Design review of a minibinder against a TnsA endonuclease N-terminal domain-containing protein

The binder covers an exposed β-strand edge on the target, together with the neighbouring sheet face and the end of a helix. The target is the TnsA endonuclease N-terminal domain-containing protein of Endozoicomonas montiporae, possibly just one domain of it. All structures and binding outcomes here are computed predictions, not laboratory measurements.

Target sequence: MGMHLATESPNEFNFAEFLEADSRVRGFISQPQTITYDLYQIGHQYTADFLVDFYIFKPTFYEIKPKGFEMSEEEEDKFYEIEKTFNDMDFNFILVTGDYIEKGLV

Starting 86-residue binder: LERLVQEVVDLVKEYLAKAPDPNIELTYRPRPAINPDTGEPFIVLTLNISGVKGVWKIYPGDDARDVFDSMVDRGLNNPKFARTLQ

A model of the two together, with the target as the first chain:
Amino acid sequence: MGMHLATESPNEFNFAEFLEADSRVRGFISQPQTITYDLYQIGHQYTADFLVDFYIFKPTFYEIKPKGFEMSEEEEDKFYEIEKTFNDMDFNFILVTGDYIEKGLV
Amino acid sequence: LERLVQEVVDLVKEYLAKAPDPNIELTYRPRPAINPDTGEPFIVLTLNISGVKGVWKIYPGDDARDVFDSMVDRGLNNPKFARTLQ
Repeated sequence: MGMHLATESPNEFNFAEFLEADSRVRGFISQPQTITYDLYQIGHQYTADFLVDFYIFKPTFYEIKPKGFEMSEEEEDKFYEIEKTFNDMDFNFILVTGDYIEKGLV
Repeated sequence: LERLVQEVVDLVKEYLAKAPDPNIELTYRPRPAINPDTGEPFIVLTLNISGVKGVWKIYPGDDARDVFDSMVDRGLNNPKFARTLQ
């Protein structure tokens, strides 16, 4: 808590600091609830890095990836199903890489 | 702001008195921080729920119930920790 790692790229600690400063964020929690999703008809568990509650946007789960992160085809399928699972529960899901912040936070 | 923060803290403590999870800790810094964009003072509340950390902000003019509900819905009543309540 209050830990501040000075790094070359955004990561979980930098993202948490970003959330604390963002006036649109009512609150957030690290390691939120775990969900189940189906990939190729097999059940899996997934836990996002953050759940963020906003004053005016619906709650959003975030996955933080390091700078230069590349997804395999299987990982693309995985996150597609994860996003659909969250959307079905009326949550947003956003994957953020360390080399920029996706819209809605920047 | 101090009264609003105390109201939220009281709501959380009352809820926790009923909760079966002994690993929940509520902390906050008593001195307000300043929002650099708006200049508004705010208090940061931190929940630690079985090693899971959550952070909430309270500004002047917030509704204590709204902040408390967020803390419950996103943290304290997380399905991960909430079993069937008997």

In the starting model, binder K53, V55 and K57 on strand 3 pair backbone to backbone with target S30, F28 and R26. Binder helix 2 lies over the sheet near target D53, and helix 3 reaches target Q33. Each step makes substitutions in the template, meaning the best design so far, and is compared with it.

Step 1. The binder takes F to A at position 42 in strand 2, with D to Y at position 66 and R to Y at position 74 in helix 2. F42 grazes target E20 and D66 grazes target R26, while R74 lies against target L51, D53 and P59 and forms a salt bridge with D53. Predicted binding resembles that of the template, which stays. Y74 rests on target D53, P59 and F91, A42 has no lasting contact, and Y66 remains marginal. Aromatic packing may offset the lost salt bridge, though the substitutions cannot be separated.

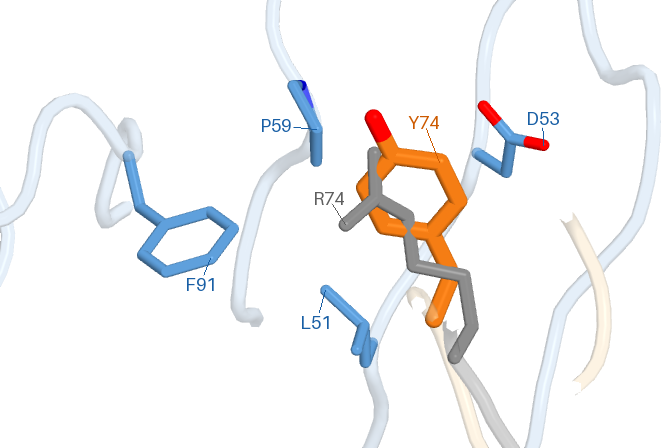
R to Y at position 74, with the old side chain gray, the new one orange, and target L51, D53, P59 and F91 blue. Here and below, any dashes link polar atoms that lie close in one sampled model; a bond that most other predictions lack is treated as absent in the text.

Step 2. D to S at position 62 shortens a binder loop residue that hydrogen-bonds to target Y55. The variant is predicted to bind about as tightly as the template and is not kept. S62 makes no stable contact, which suggests that the bond to target Y55 contributes little.

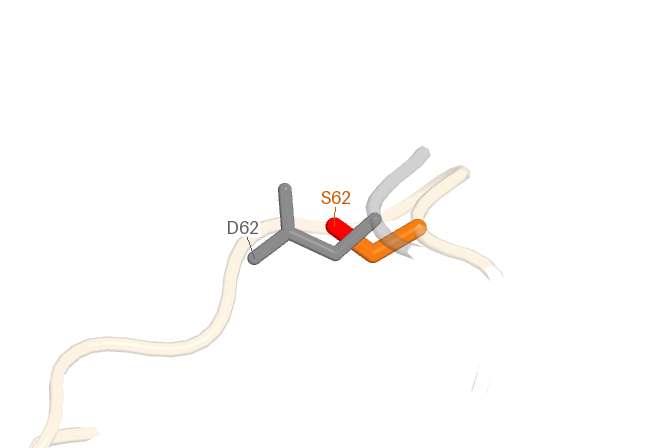
D to S at position 62, with the old binder laid onto the new pose.

Step 3. N to D at position 35 in strand 1 comes with N to F at position 78 in helix 3. Binder N35 brushes target A21 and S23, and N78 rests against target Q33. In the model, the pair appears to leave binding unaffected, so the template stands. D35 and F78 only skim target S23 and Q33, respectively. The ring probably finds little to bury itself against beside that polar glutamine.

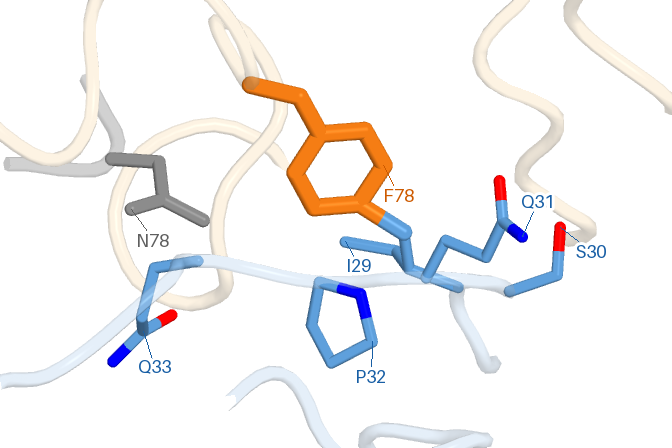
N to F at position 78 beside target I29 through Q33, with the old binder laid onto the new pose.

Step 4. S to Y at position 70 replaces a helix 2 residue that hydrogen-bonds to target D53. With it, the binder is expected to grip about the same, and the template is unchanged. Y70 leans on target R26 instead, plausibly trading a polar contact for packing of similar worth.

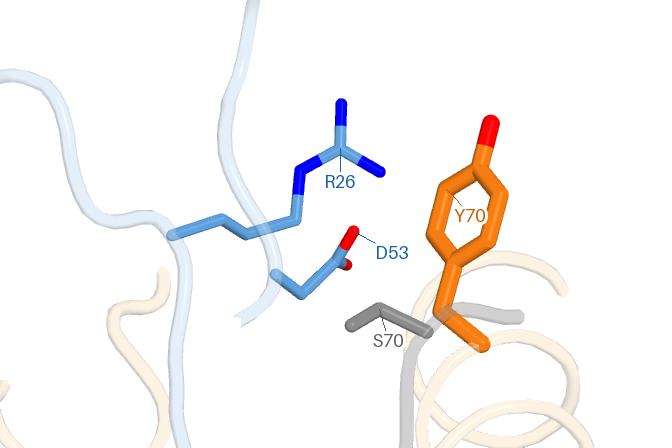
S to Y at position 70, with target R26 and D53.

Step 5. I to D at position 49 in strand 2 joins K to M at position 53 in strand 3. Binder I49 grazes target I29, and K53 bonds through its backbone to target S30. Computed binding is close to that of the template, which is retained. D49 has no steady contact, while M53 keeps the bonds to target S30. Position 53 likely tolerates the change because its main chain does the work.

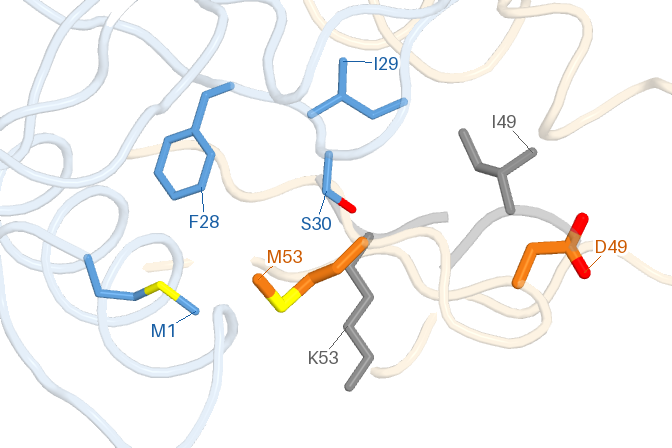
K to M at position 53 and I to D at position 49, with target M1, F28, I29 and S30.

Step 6. V to S at position 55 alters a strand 3 residue that sits against target E20 and F28 and pairs with the F28 backbone. The variant is predicted to bind more tightly and becomes the template. S55 keeps these contacts and adds a hydrogen bond to target E20, so a hydroxyl probably suits the nearby carboxylate better than a methyl does. Binder W56 also gains target F28, and binder N78 bonds to the backbone of target Q31. A salt bridge forms between binder R31 and target E20, but it also appears in every earlier step without a predicted gain.

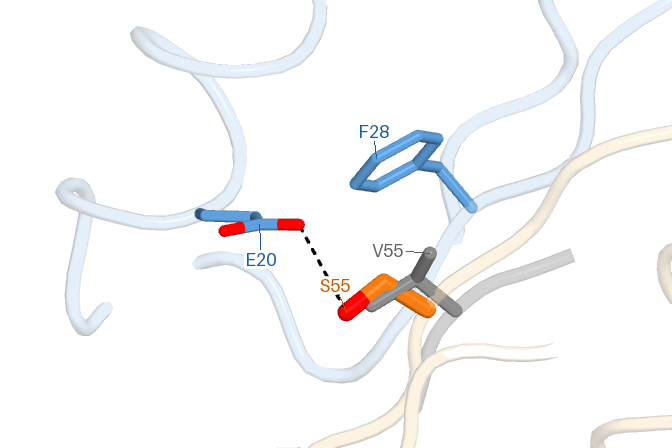
V to S at position 55, with target E20 and F28.

Step 7. The substitutions are D to N at position 37 and G to R at position 75, both in loops. Binder D37 hydrogen-bonds to target S23, and G75 lightly touches target I29 and L51. As modelled, the pair appears to impair binding severely and is dropped. No reliable pose emerges from which to read new contacts. Arginine may be too large for the glycine's place, but the lost charge at position 37 could also matter.

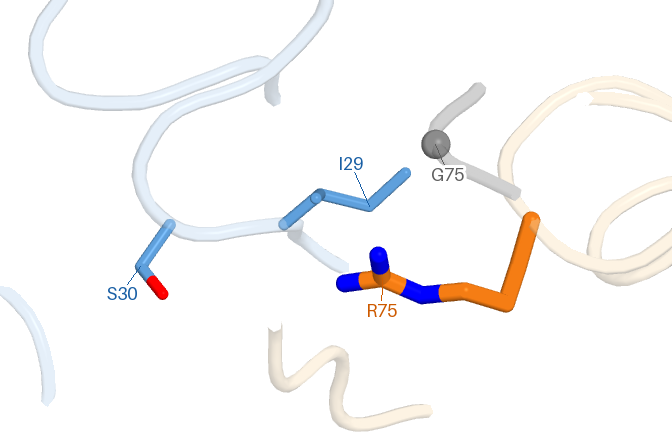
G to R at position 75, with target I29 and S30.

Step 8. N to H at position 78 changes the helix 3 residue that now bonds to the backbone of target Q31. With histidine, the binder's predicted grip is worse, and asparagine stays. H78 keeps the bond and adds packing against target P32, so the contacts do not explain the decline.

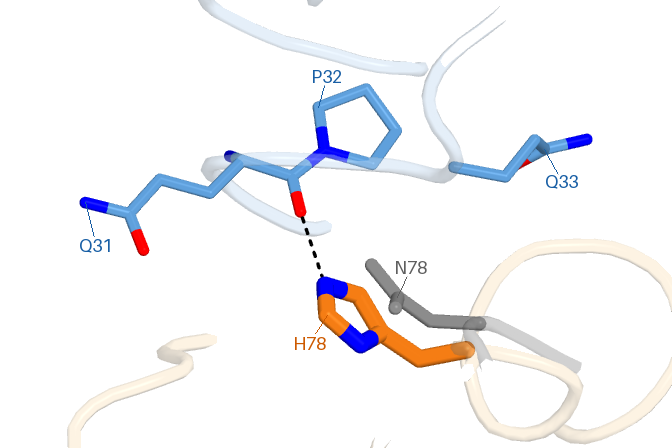
N to H at position 78, with target Q31, P32 and Q33.

Step 9. D to I at position 37 accompanies K to L at position 57 in strand 3. Binder D37 bonds to target S23, while K57 pairs with target R26 and hydrogen-bonds to the backbone of target L19, E20, D22 and V25. Predicted binding trails far behind the template's, and neither substitution is kept. The variant cannot be placed with confidence. Lysine's amine suits the free carbonyls at a helix end, and leucine's side chain cannot bond to them. That is a plausible cause, although this step shares the loss of D37 with step 7.

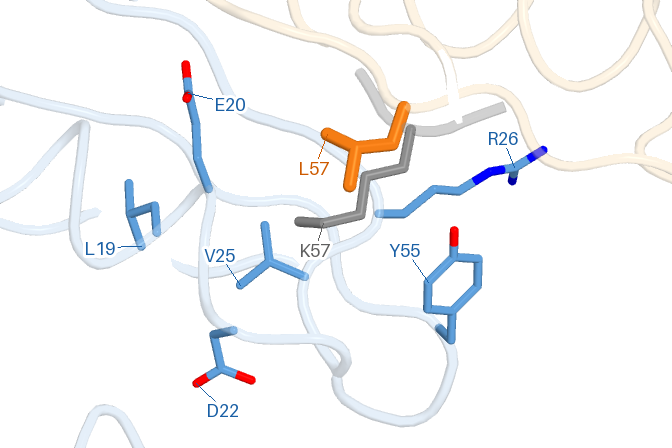
K to L at position 57, laid onto the earlier pose, with target L19, E20, D22, V25, R26 and Y55.

Step 10. Strand 2 takes P to E at position 41 and I to Y at position 43, and strand 3 takes G to A at position 54. Binder P41 and I43 have no stable target contact, and G54 skims target F28 and I29. The variant is computed to bind more tightly and becomes the template. A54 settles against target I29, E41 and Y43 stay out of contact, and binder S70 loses its bond to target D53. The added methyl may fill a small gap and steady the strand, though the strand 2 changes could help through the fold.

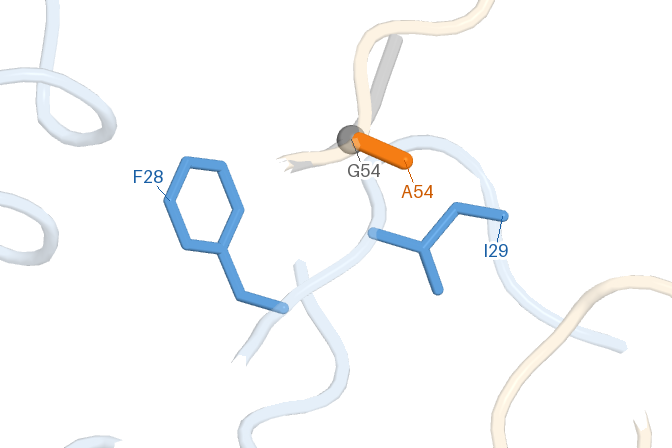
G to A at position 54, with target F28 and I29.

Step 11. A to G at position 54 is paired with N to G at position 77 in helix 3. Binder A54 rests on target I29, and N77 brushes target Q33. The modelled effect is weaker binding, so the template holds. G54 again only skims target F28 and I29, G77 has no lasting contact, and binder S70 regains target D53. Together with step 10 this points toward alanine at position 54, but glycine may also loosen helix 3.

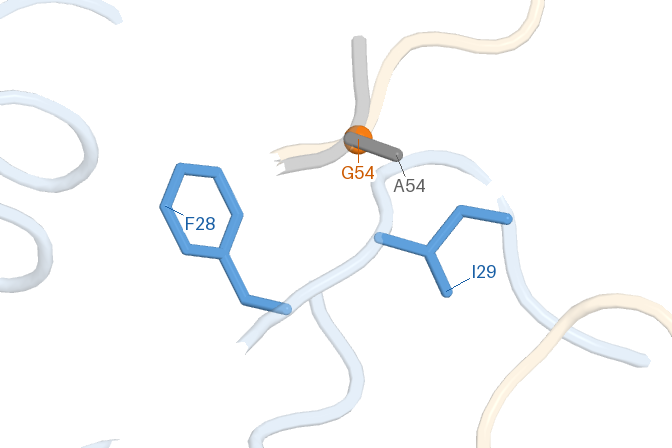
A to G at position 54, with target F28 and I29.

Step 12. V to I at position 67 enlarges a helix 2 residue in faint contact with target R26. With it, the binder is predicted to grip far worse, and the template remains. There is no dependable pose, and the old residue's slight contact does not explain so large a loss.

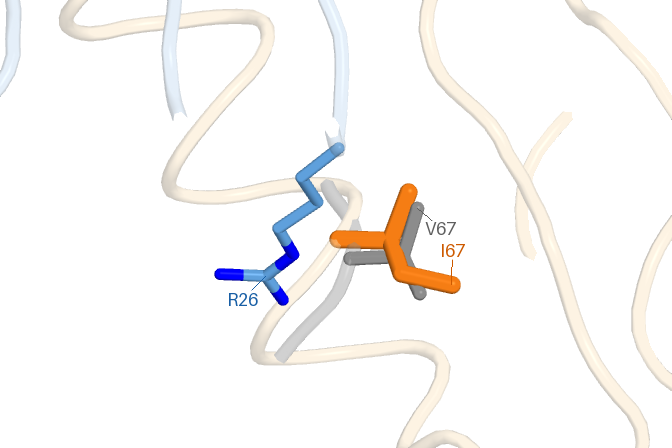
V to I at position 67, laid onto the earlier pose, with target R26.

Step 13. This step combines V to L at position 52 in strand 3, Y to W at position 59 in a loop, and V to W at position 67. Binder V52 lies against target I29 and Q31, while Y59 and V67 graze target Y55 and R26, respectively. Computed binding falls far below the template's, and the set is discarded. L52 keeps only target I29, W59 hydrogen-bonds to target Y55, and W67 rests on target R26. Binder V44 loses its packing with target E20, as does binder R74 with target D53. The added bulk may disturb how the binder sits, but no single substitution can be blamed.

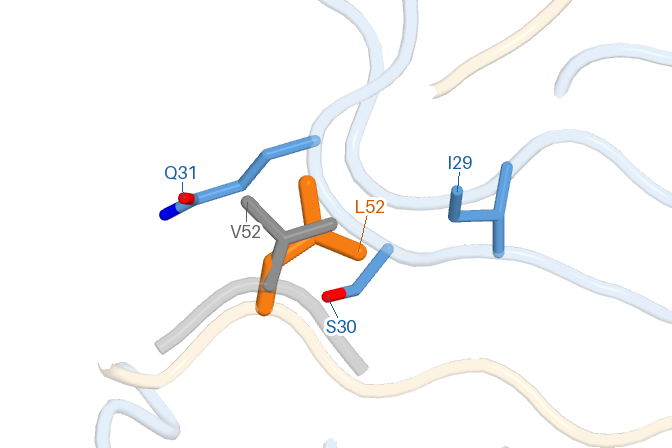
V to L at position 52, with target I29, S30 and Q31.

Step 14. S to D at position 50, in a loop, comes with V to I at position 67 and N to F at position 77. Binder S50 has no steady contact, V67 grazes target R26, and N77 grazes target Q33. The variant is predicted to bind more tightly and becomes the template. None of the new residues holds the target, but the pose shifts. Binder W56 gains target I29 and D53, binder K57 gains target V25, and binder V52 loses its packing. The benefit therefore seems indirect. Since I67 alone fares so poorly in step 12, its effect appears to depend on the accompanying substitutions.

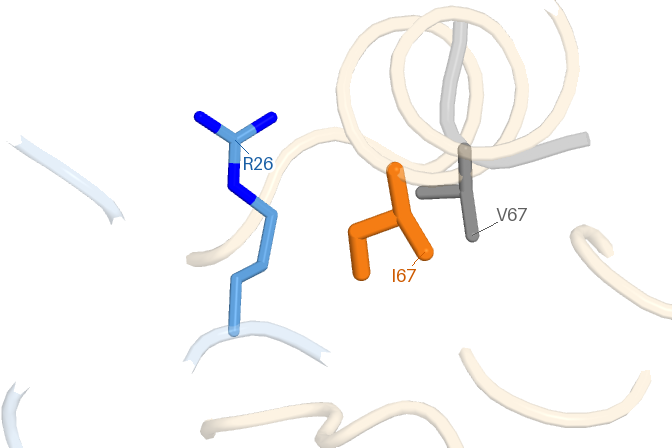
V to I at position 67, with target R26.

Step 15. V to M at position 52 joins R to F at position 74. Binder V52 now barely reaches target I29. R74 covers target L51, D53 and P59, keeps its salt bridge, and has a backbone hydrogen bond to target Q33. In the model, the pair appears to impair binding and is not kept. M52 brushes target S30, and F74 lies against target I29, L51, V52, D53 and P59. Broader packing may fail to repay the lost polar bonds, but step 1 tolerates tyrosine here, so the salt bridge alone is an incomplete explanation.

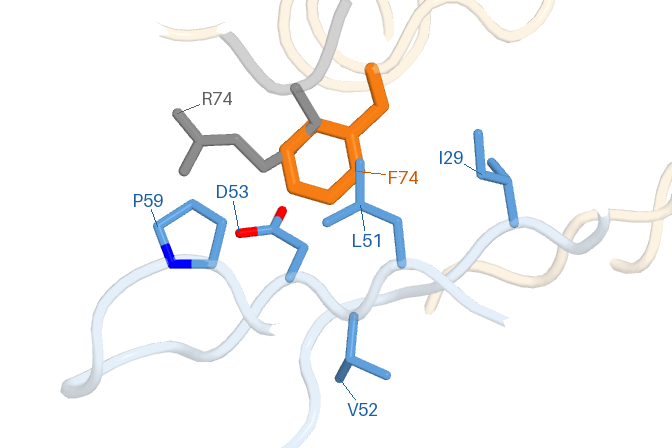
R to F at position 74, with target I29, L51, V52, D53 and P59.

Step 16. K to R at position 57 comes with K to F at position 80 in helix 3. Binder K57 bonds to the backbone of target L19, E20, D22, V25 and R26 and lies against E20 and V25, while K80 has no stable contact. With both substitutions, the binder is expected to grip better, and the variant becomes the template. R57 keeps the bonds to target E20 and R26 and rests on target S23, which binder D37 releases. F80 stays out of contact, but binder N78 and R83 gain hydrogen bonds to target Q33. Either arginine's fit at the helix end or a resettling around helix 3 could be responsible.

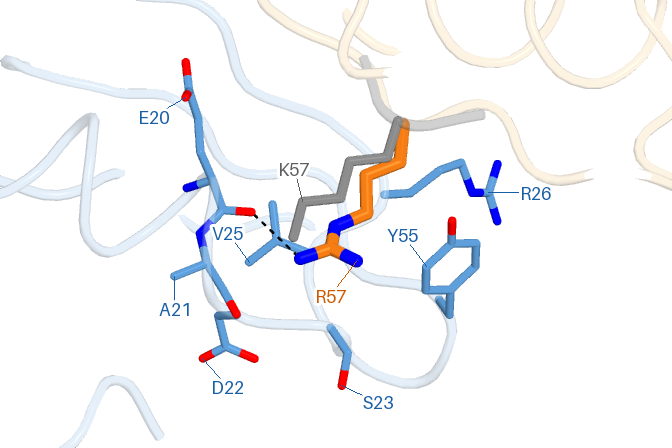
K to R at position 57, with target E20, A21, D22, S23, V25, R26 and Y55.

The design from step 16 is the best overall, with a confidently modelled interface and far better predicted binding than the start. It carries the substitutions of steps 6, 10, 14 and 16.

Final sequence: LERLVQEVVDLVKEYLAKAPDPNIELTYRPRPAINPDTGEEFYVLTLNIDGVKASWRIYPGDDARDIFDSMVDRGLFNPFFARTLQ

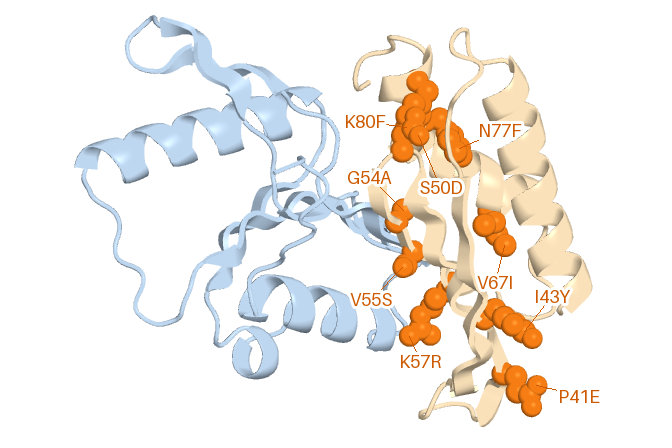
The final complex, with the target pale blue, the binder pale orange, and side chains that differ from the start as orange spheres.

The predictions favor a binder whose positions 53, 55 and 57 pair with the backbone of target S30, F28 and R26. Along that strand they favor a small hydroxyl at position 55 near target E20. This is the only gain isolated to one substitution, although its hydrogen bond is absent from the final model. They also favor alanine at 54 against target I29 and a positively charged hydrogen-bond donor at 57, both on evidence from combined substitutions. Binder W56, never varied, covers target R26, G27 and I29.

Around the strand, the favored design sets binder R31 and V44 against target E20, binder R74 across target L51, D53 and P59, and binder N78 at target Q33. Binder positions 53, 62 and 70 appear tolerant. The predictions argue against histidine at 78 and, less certainly, against glycine at 54, leucine at 57, arginine at 75, larger residues at 52 and replacement of D37. Extra bulk at position 67 calls for caution, because its predicted effect varies with the rest of the binder.